Engineer: The target is the molecular chaperone TorD from Planctomycetota, possibly one domain of it: MQETLNKVCQRADSYKFMSECYYLPDEELIQKVADIAQTNQFFAELCNCILSGFELESLKIDYTQLFVGPFKLLAPPYGSVYFEDGRIMGESTIDVRNWYEKEGLDVIIKDAPDHIAMELEFMYYLIAKQTQATNEGNLQDIQLYQQKQKSFLYVHLARWLPKFAEKVQKNAQTEFYKKLARLTEIFVQKDLDAYASLDTQQWG

The starting binder is a nanobody, numbered sequentially along its chain: QVQLQESGGGLVQAGGSLRLSCAASGSISRNSQMGWYRQAPGKQREFVAISGRFFGSLAGSVKGRFTISRDNAKNTVYLQMNSLEPEDTAVYYCNVLLDSKEYWGQGTQVTVSA

Structure prediction before any mutation:
Amino acid sequence: MQETLNKVCQRADSYKFMSECYYLPDEELIQKVADIAQTNQFFAELCNCILSGFELESLKIDYTQLFVGPFKLLAPPYGSVYFEDGRIMGESTIDVRNWYEKEGLDVIIKDAPDHIAMELEFMYYLIAKQTQATNEGNLQDIQLYQQKQKSFLYVHLARWLPKFAEKVQKNAQTEFYKKLARLTEIFVQKDLDAYASLDTQQWG
Amino acid sequence: QVQLQESGGGLVQAGGSLRLSCAASGSISRNSQMGWYRQAPGKQREFVAISGRFFGSLAGSVKGRFTISRDNAKNTVYLQMNSLEPEDTAVYYCNVLLDSKEYWGQGTQVTVSA
Repeated sequence: MQETLNKVCQRADSYKFMSECYYLPDEELIQKVADIAQTNQFFAELCNCILSGFELESLKIDYTQLFVGPFKLLAPPYGSVYFEDGRIMGESTIDVRNWYEKEGLDVIIKDAPDHIAMELEFMYYLIAKQTQATNEGNLQDIQLYQQKQKSFLYVHLARWLPKFAEKVQKNAQTEFYKKLARLTEIFVQKDLDAYASLDTQQWG
Repeated sequence: QVQLQESGGGLVQAGGSLRLSCAASGSISRNSQMGWYRQAPGKQREFVAISGRFFGSLAGSVKGRFTISRDNAKNTVYLQMNSLEPEDTAVYYCNVLLDSKEYWGQGTQVTVSA
């Protein structure tokens, strides 16, 4: 069963929004949180956390201690940190970069490719390619980009996100980051589960 | 309103290098797309490079020779052009996409002599 174009766009917007939430907060982010709560009930509870001007400074402090430093990082936002099987830091990071390169994308900032914000934005990109294929009537490319989304979630983003979200919820000083991490985990898992349902229906 | 100022064009011999800059005035989001297009005489404008927040993409004809980079604090995108060929001769245009509205620079001439 194919998603409607409206649902595809909403899903893409959700990944882009989550990506923006995992980088240094600013006034634009505060407004975007308020705006998305009007059109997407899934994120509405974030609105309650952020509707005061003094909360921006608290968010910046919490962001820094969770994700940046200069001291101990309480929830490092990189996939390689959370892989369990005697993980080799270069291999998972390199694989994520290869995923981007296969789509013609280069990382243009000085940060690791497996940062949560980048992996979330890559999902946005893959969904945008599905939208383009839909507009062109290219059924093979629709299926290709759906499979790429499922595979990337299964191999990377959805695989490490639960451990990352647990660390954020444990160590965050603000309700914003606690709820954001929980909602991110729920959203990504629901998205992965939707692909499992689709596969089951297709093979009857 | 966004205004774009390009710089760094000029005349260079084949095999040489140039660095183009495009500074955006006004308020732009760190999430805006900024990029470069070029137009040779008698040809249609073509894509060269684009930069989003984290990711960039280059046209196949310039991969390995050109690099796009971005300084969000200065609202500036750069195009480093190495190993220039006469076929790279064109007017290079900066482009910004903000809130579904496109903004274009006036262009800077790059001329690569044999």

Where does it sit?

Analyst: Its CDR2 residues F54 and F55 rest against a largely hydrophobic patch that includes target Y23, Y100, V107, I109, M118 and F122. CDR1 hydrogen-bonds to target E20 and E28. Every structure and outcome here is computed, with nothing measured.

Engineer: Rate the binder change F to M at position 55 for affinity.

Analyst: Negative, most likely. Methionine still reaches target Y100, V107 and F122 but loses L105 and M118. New backbone hydrogen bonds nearby don't compensate, so the ring probably fills this patch better.

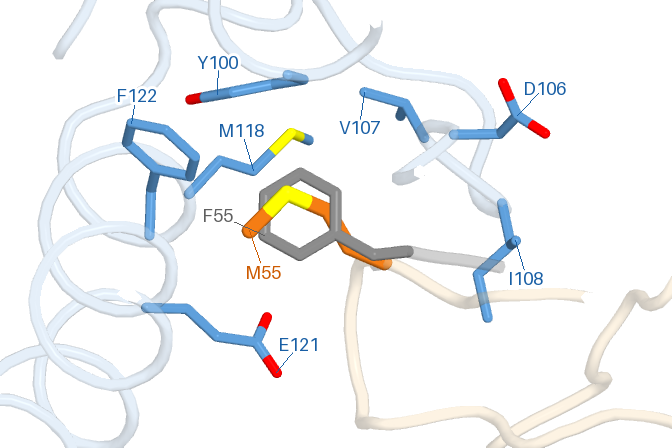
F to M at 55 near target Y100, M118 and F122, with the old side chain gray, the new orange and the target blue. These views use one predicted model apiece and draw its polar contacts as dashes; the description keeps to bonds found in a majority of the models.

Engineer: Does L to R at position 58 damage the interface?

Analyst: No, binding likely holds. Leucine only grazes target D106, while arginine forms a salt bridge with it. Water may compete for that pairing. The baseline, our best design so far, stays.

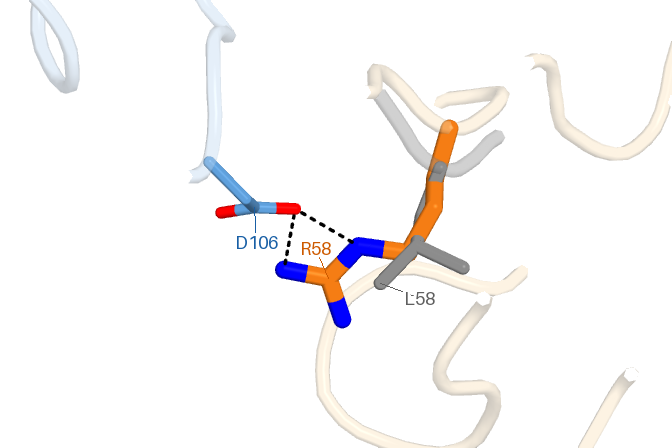
L to R at 58 beside target D106.

Engineer: Good or bad for binding: S to F at position 51?

Analyst: Good, by prediction. Serine hardly reaches target I108. Phenylalanine packs against it, as binder I68 and R70 now do, plausibly burying more of that hydrophobic side chain. This becomes the baseline.

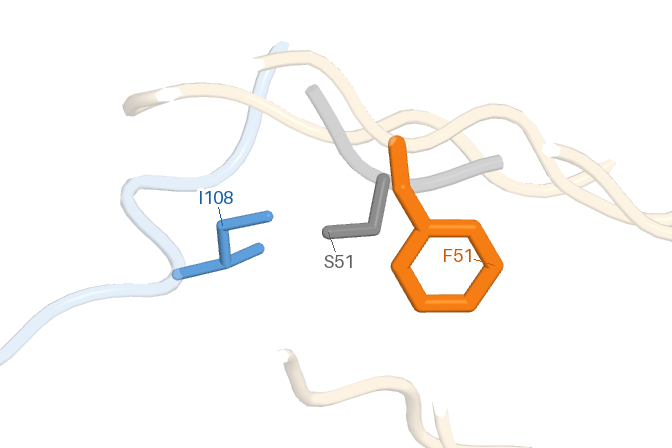
S to F at 51 beside target I108.

Engineer: How would you rate R to T at 53, F to I at 55 and S to I at 57 together?

Analyst: Strongly negative, most likely. T53 gains a hydrogen bond to target K16, but I55 misses target L105 and M118. I57 trades serine's hydrogen bond to the target G104 backbone for contact with L105. No single change can be blamed.

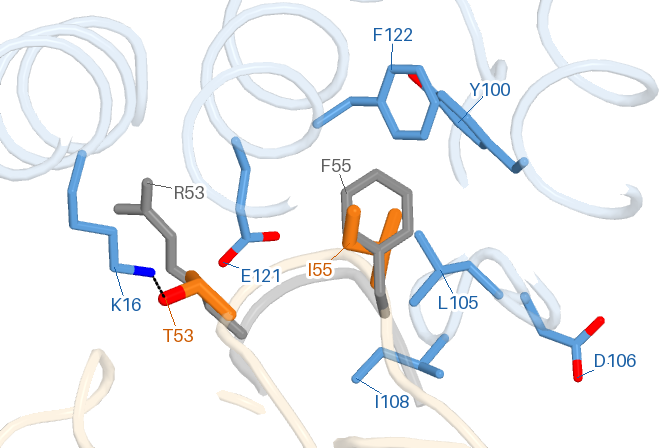
F to I at 55 and R to T at 53, with target K16, L105 and F122.

Engineer: Does the interface suffer from G to S at 52, R to L at 53 and S to Y at 57?

Analyst: Yes, binding likely suffers badly. S52 gains a hydrogen bond to target E121, L53 stays peripheral, and Y57 leans on target G104 without serine's hydrogen bond. Losing that bond, or a positive charge near target glutamates, could contribute.

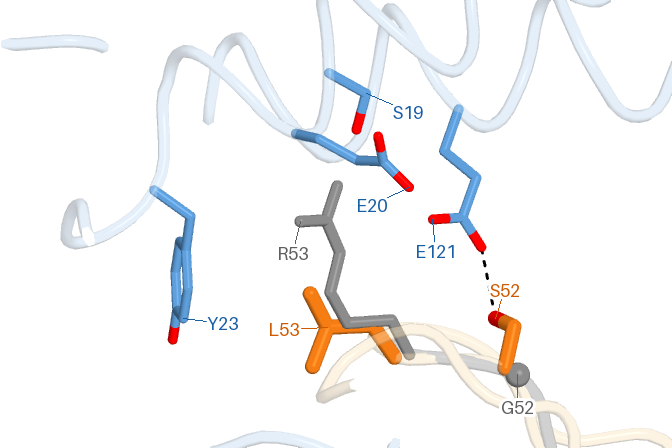
R to L at 53 and G to S at 52, with target E20, Y23 and E121.

Engineer: Good or bad: R to I at 30, R to E at 53 and F to H at 55?

Analyst: Very bad, in the prediction, with no reliable placement of the binder. The changes remove R30's salt bridge to target D26, add negative charge near target E20 and E121, and put a polar ring in the hydrophobic patch. Any could matter.

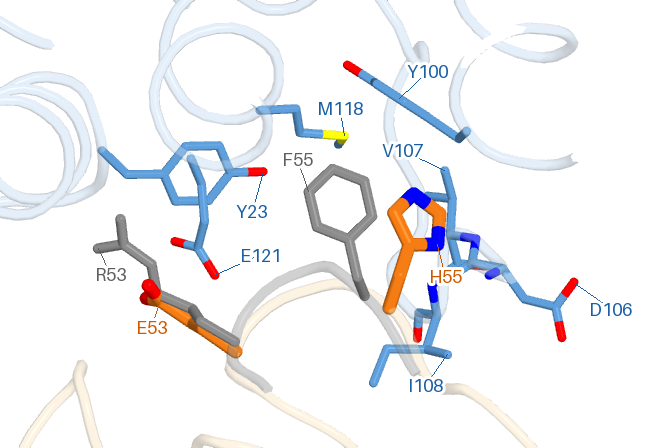
F to H at 55 and R to E at 53, laid onto the earlier design's pose, with target Y23, Y100 and E121.

Engineer: Rate F to R at position 54.

Analyst: Strongly negative, most likely, and the binding arrangement becomes uncertain. Phenylalanine nestles among target Y23, I109, A117, M118 and E121, mostly nonpolar surroundings that probably suit a charge poorly.

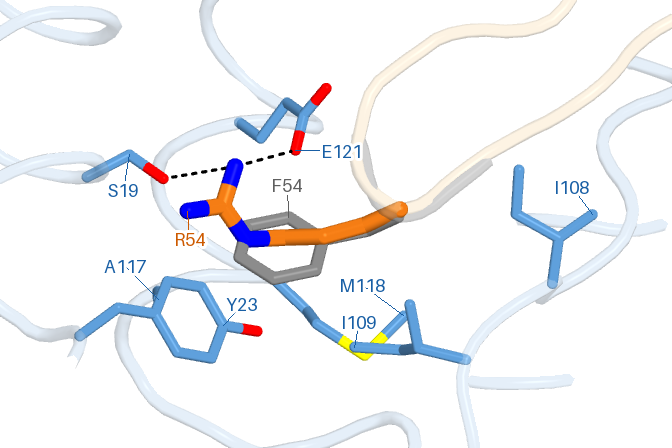
F to R at 54 among target Y23, I109 and M118.

Engineer: Do S to E at 29, R to Y at 53 and F to D at 54 harm the interface?

Analyst: Yes, a large loss is predicted, again without a trustworthy pose. Aspartate replaces the ring beside target E121, and glutamate replaces a serine near target E28. Lost packing and repulsion are plausible, but the effects can't be separated.

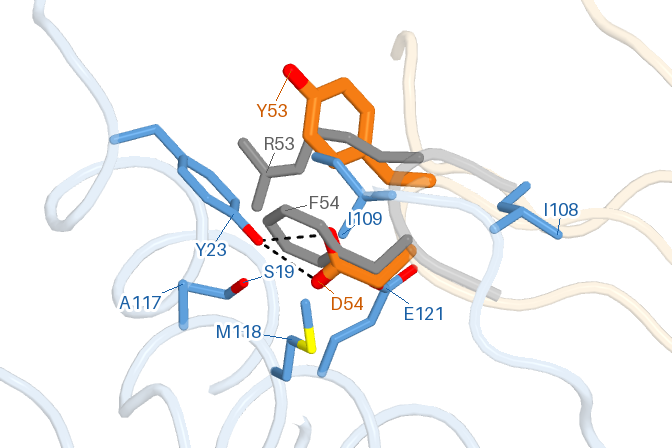
F to D at 54 and R to Y at 53, with target Y23, M118 and E121.

Engineer: Good or bad: F to Y at position 54?

Analyst: Bad, according to the model. Tyrosine keeps the same packing partners and the backbone hydrogen bond to target I108, so the contacts don't explain it. Burying its hydroxyl may be costly.

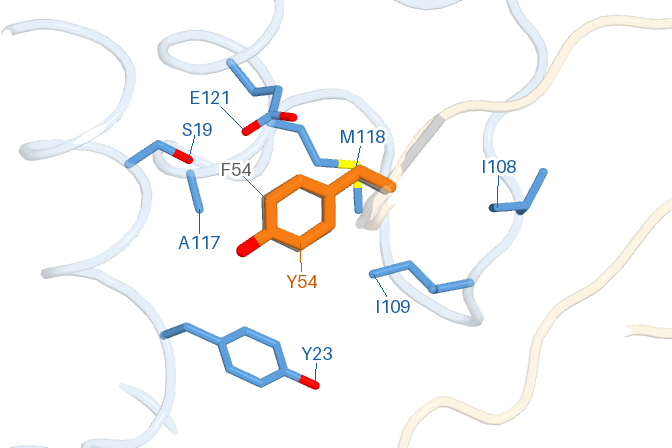
F to Y at 54 among target Y23, I109 and A117.

Engineer: Your rating for S to N at position 29?

Analyst: Negative, most likely. Asparagine hydrogen-bonds to and packs against target E28, which serine only brushes in this baseline. However, binder I68 and R70 leave target I108, perhaps outweighing the local gain.

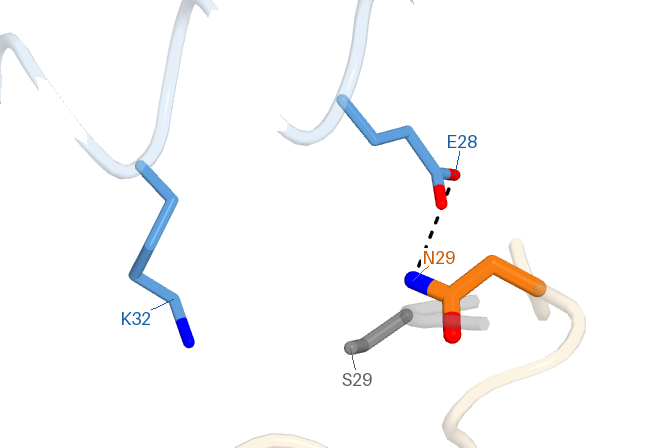
S to N at 29 near target E28 and K32.

Engineer: Is there damage from R to H at 30, F to L at 51 and G to Q at 56?

Analyst: No, binding likely benefits. H30 swaps a salt bridge with target D26 for hydrogen bonds to D26 and E28. L51 and Q56 both pack against target I108, though binder I68 and R70 let go. Position 56 keeps its backbone bond to target D106.

Elsewhere, binder N31, D99 and S100 gain polar contacts with target K16, K32 and D13, respectively. The credit belongs to the set, and all three changes enter the baseline.

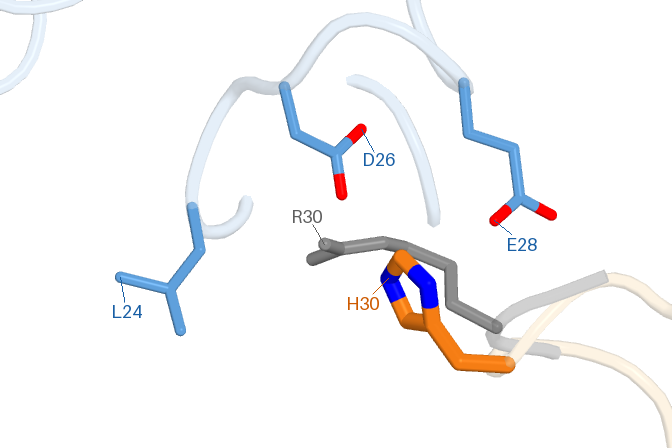
R to H at 30 near target D26 and E28.

Engineer: Good or bad: D to Y at position 99, in CDR3?

Analyst: Good, by prediction. The salt bridge to target K32 goes, but tyrosine lies against target D13, K16, F17, E20 and K32. It hydrogen-bonds to E20 and, through its backbone, to target Y124. A neutral residue may suit these mixed charges better. This is the new baseline.

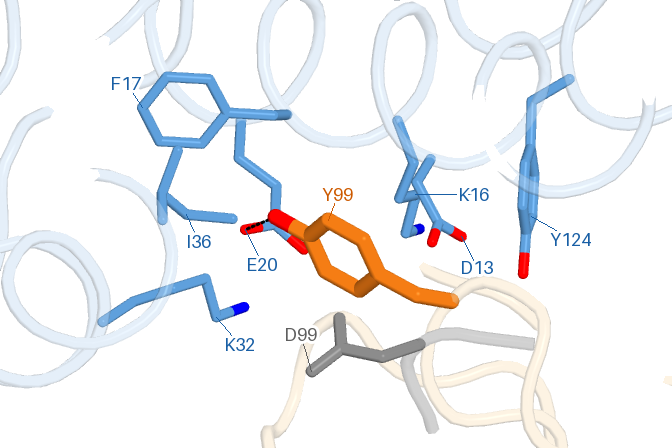
D to Y at 99 among target K16, F17, E20 and K32.

Engineer: Rate N to G at 31, F to R at 54 and L to I at 97.

Analyst: Negative, most likely. G31 stops packing on target E20, I97 draws back from target Y124, and R54 hydrogen-bonds to target Y23 but loses packing with A117 and E121. Binder H30 and F55 also lose contact with target D26 and F122, respectively. The cost may be shared.

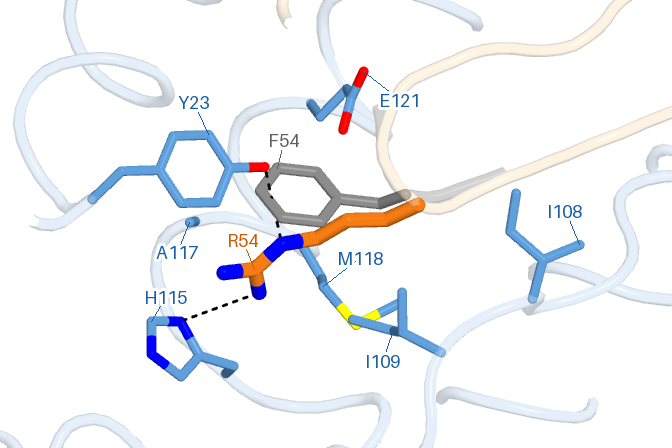
F to R at 54 with target Y23, A117 and E121.

Engineer: Does Y to G at position 99 damage the interface?

Analyst: No, binding likely holds, though only the backbone bond to target Y124 survives. The earlier gain may therefore come from that bond, or from removing aspartate near target D13 and E20, more than from the ring. The baseline keeps Y99.

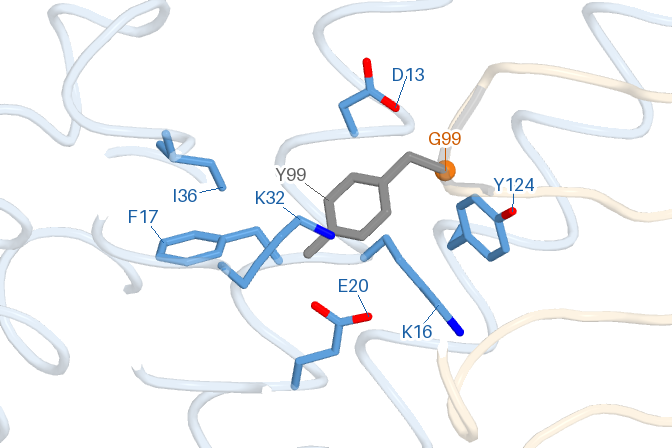
Y to G at 99 near target F17, E20 and Y124.

Engineer: Good or bad: F to R at position 54 alone, on this baseline?

Analyst: Bad, the model says. This time arginine has a defined pose, with a salt bridge to target E121 and a hydrogen bond to Y23. But it nears positively charged target K16 and loses A117, while binder H30 and F55 again lose their D26 and F122 contacts. The polar gains apparently can't replace the ring's fit.

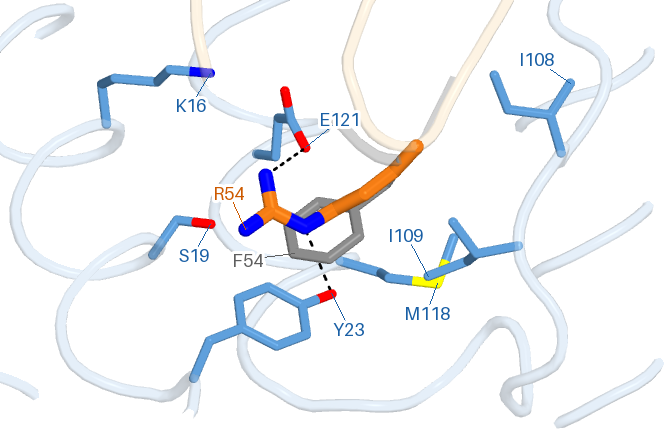
F to R at 54 with target K16, Y23 and E121.

Engineer: Rate E to S at position 102.

Analyst: Null, most likely. Neither side chain makes lasting contact with the target from this CDR3 position. The baseline stays.

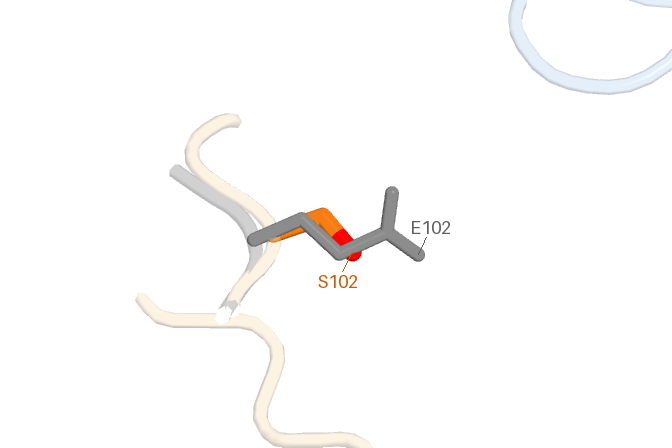
E to S at 102, with no target residue close enough to draw.

Engineer: Does binding suffer with N to H at 31, F to W at 54 and F to W at 55?

Analyst: No, it likely holds. H31 adds contact with target Y23. W54 shifts toward target Y100 and V107, partly covering the surface vacated by W55, which now touches target L105 and Y125. Binder H30 loses some contacts. Gains and losses may cancel, and the baseline stays.

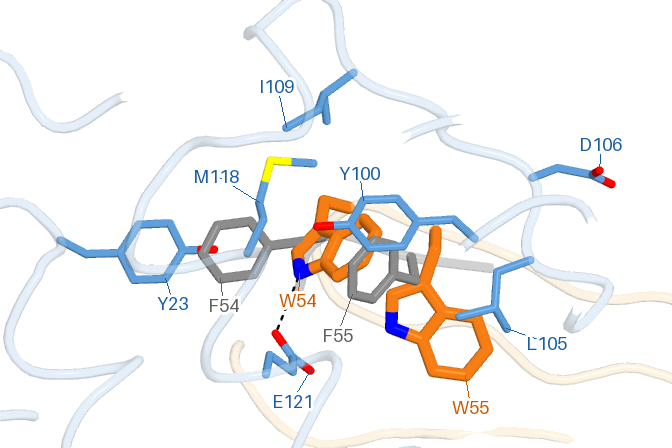
F to W at 54 and 55, with target Y100, L105 and M118.

Engineer: Which design is best overall?

Analyst: The one carrying R to H at 30, S to L at 51, G to Q at 56 and D to Y at 99. It is predicted to bind far better than the start, with a confidently modelled interface: QVQLQESGGGLVQAGGSLRLSCAASGSISHNSQMGWYRQAPGKQREFVAILGRFFQSLAGSVKGRFTISRDNAKNTVYLQMNSLEPEDTAVYYCNVLLYSKEYWGQGTQVTVSA

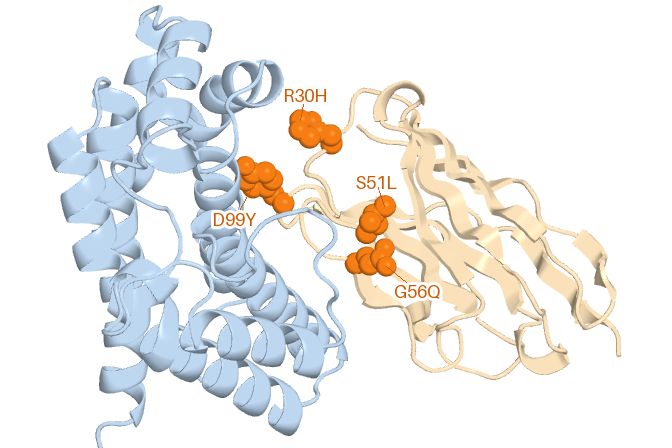
The final complex, target pale blue and binder pale orange, with side chains that differ from the start as orange spheres.

Engineer: What does this target want from a binder?

Analyst: The predictions favor hydrophobic aromatics at binder positions 54 and 55, preferably phenylalanine, with paired tryptophans tolerated in one combination. CDR2 should keep its backbone bonds to target D106 and I108, with a hydrophobic side chain at 51 against I108.

They also favor H30 bonding to target D26 and E28, together with L51 and Q56, and a neutral residue at 99 whose backbone reaches target Y124. R53 and S57 are safest kept, though neither is changed alone.

Avoid charge or tyrosine at 54, methionine at 55 and asparagine at 29. An added salt bridge or hydrogen bond doesn't by itself improve predicted binding, especially when hydrophobic packing is lost with it.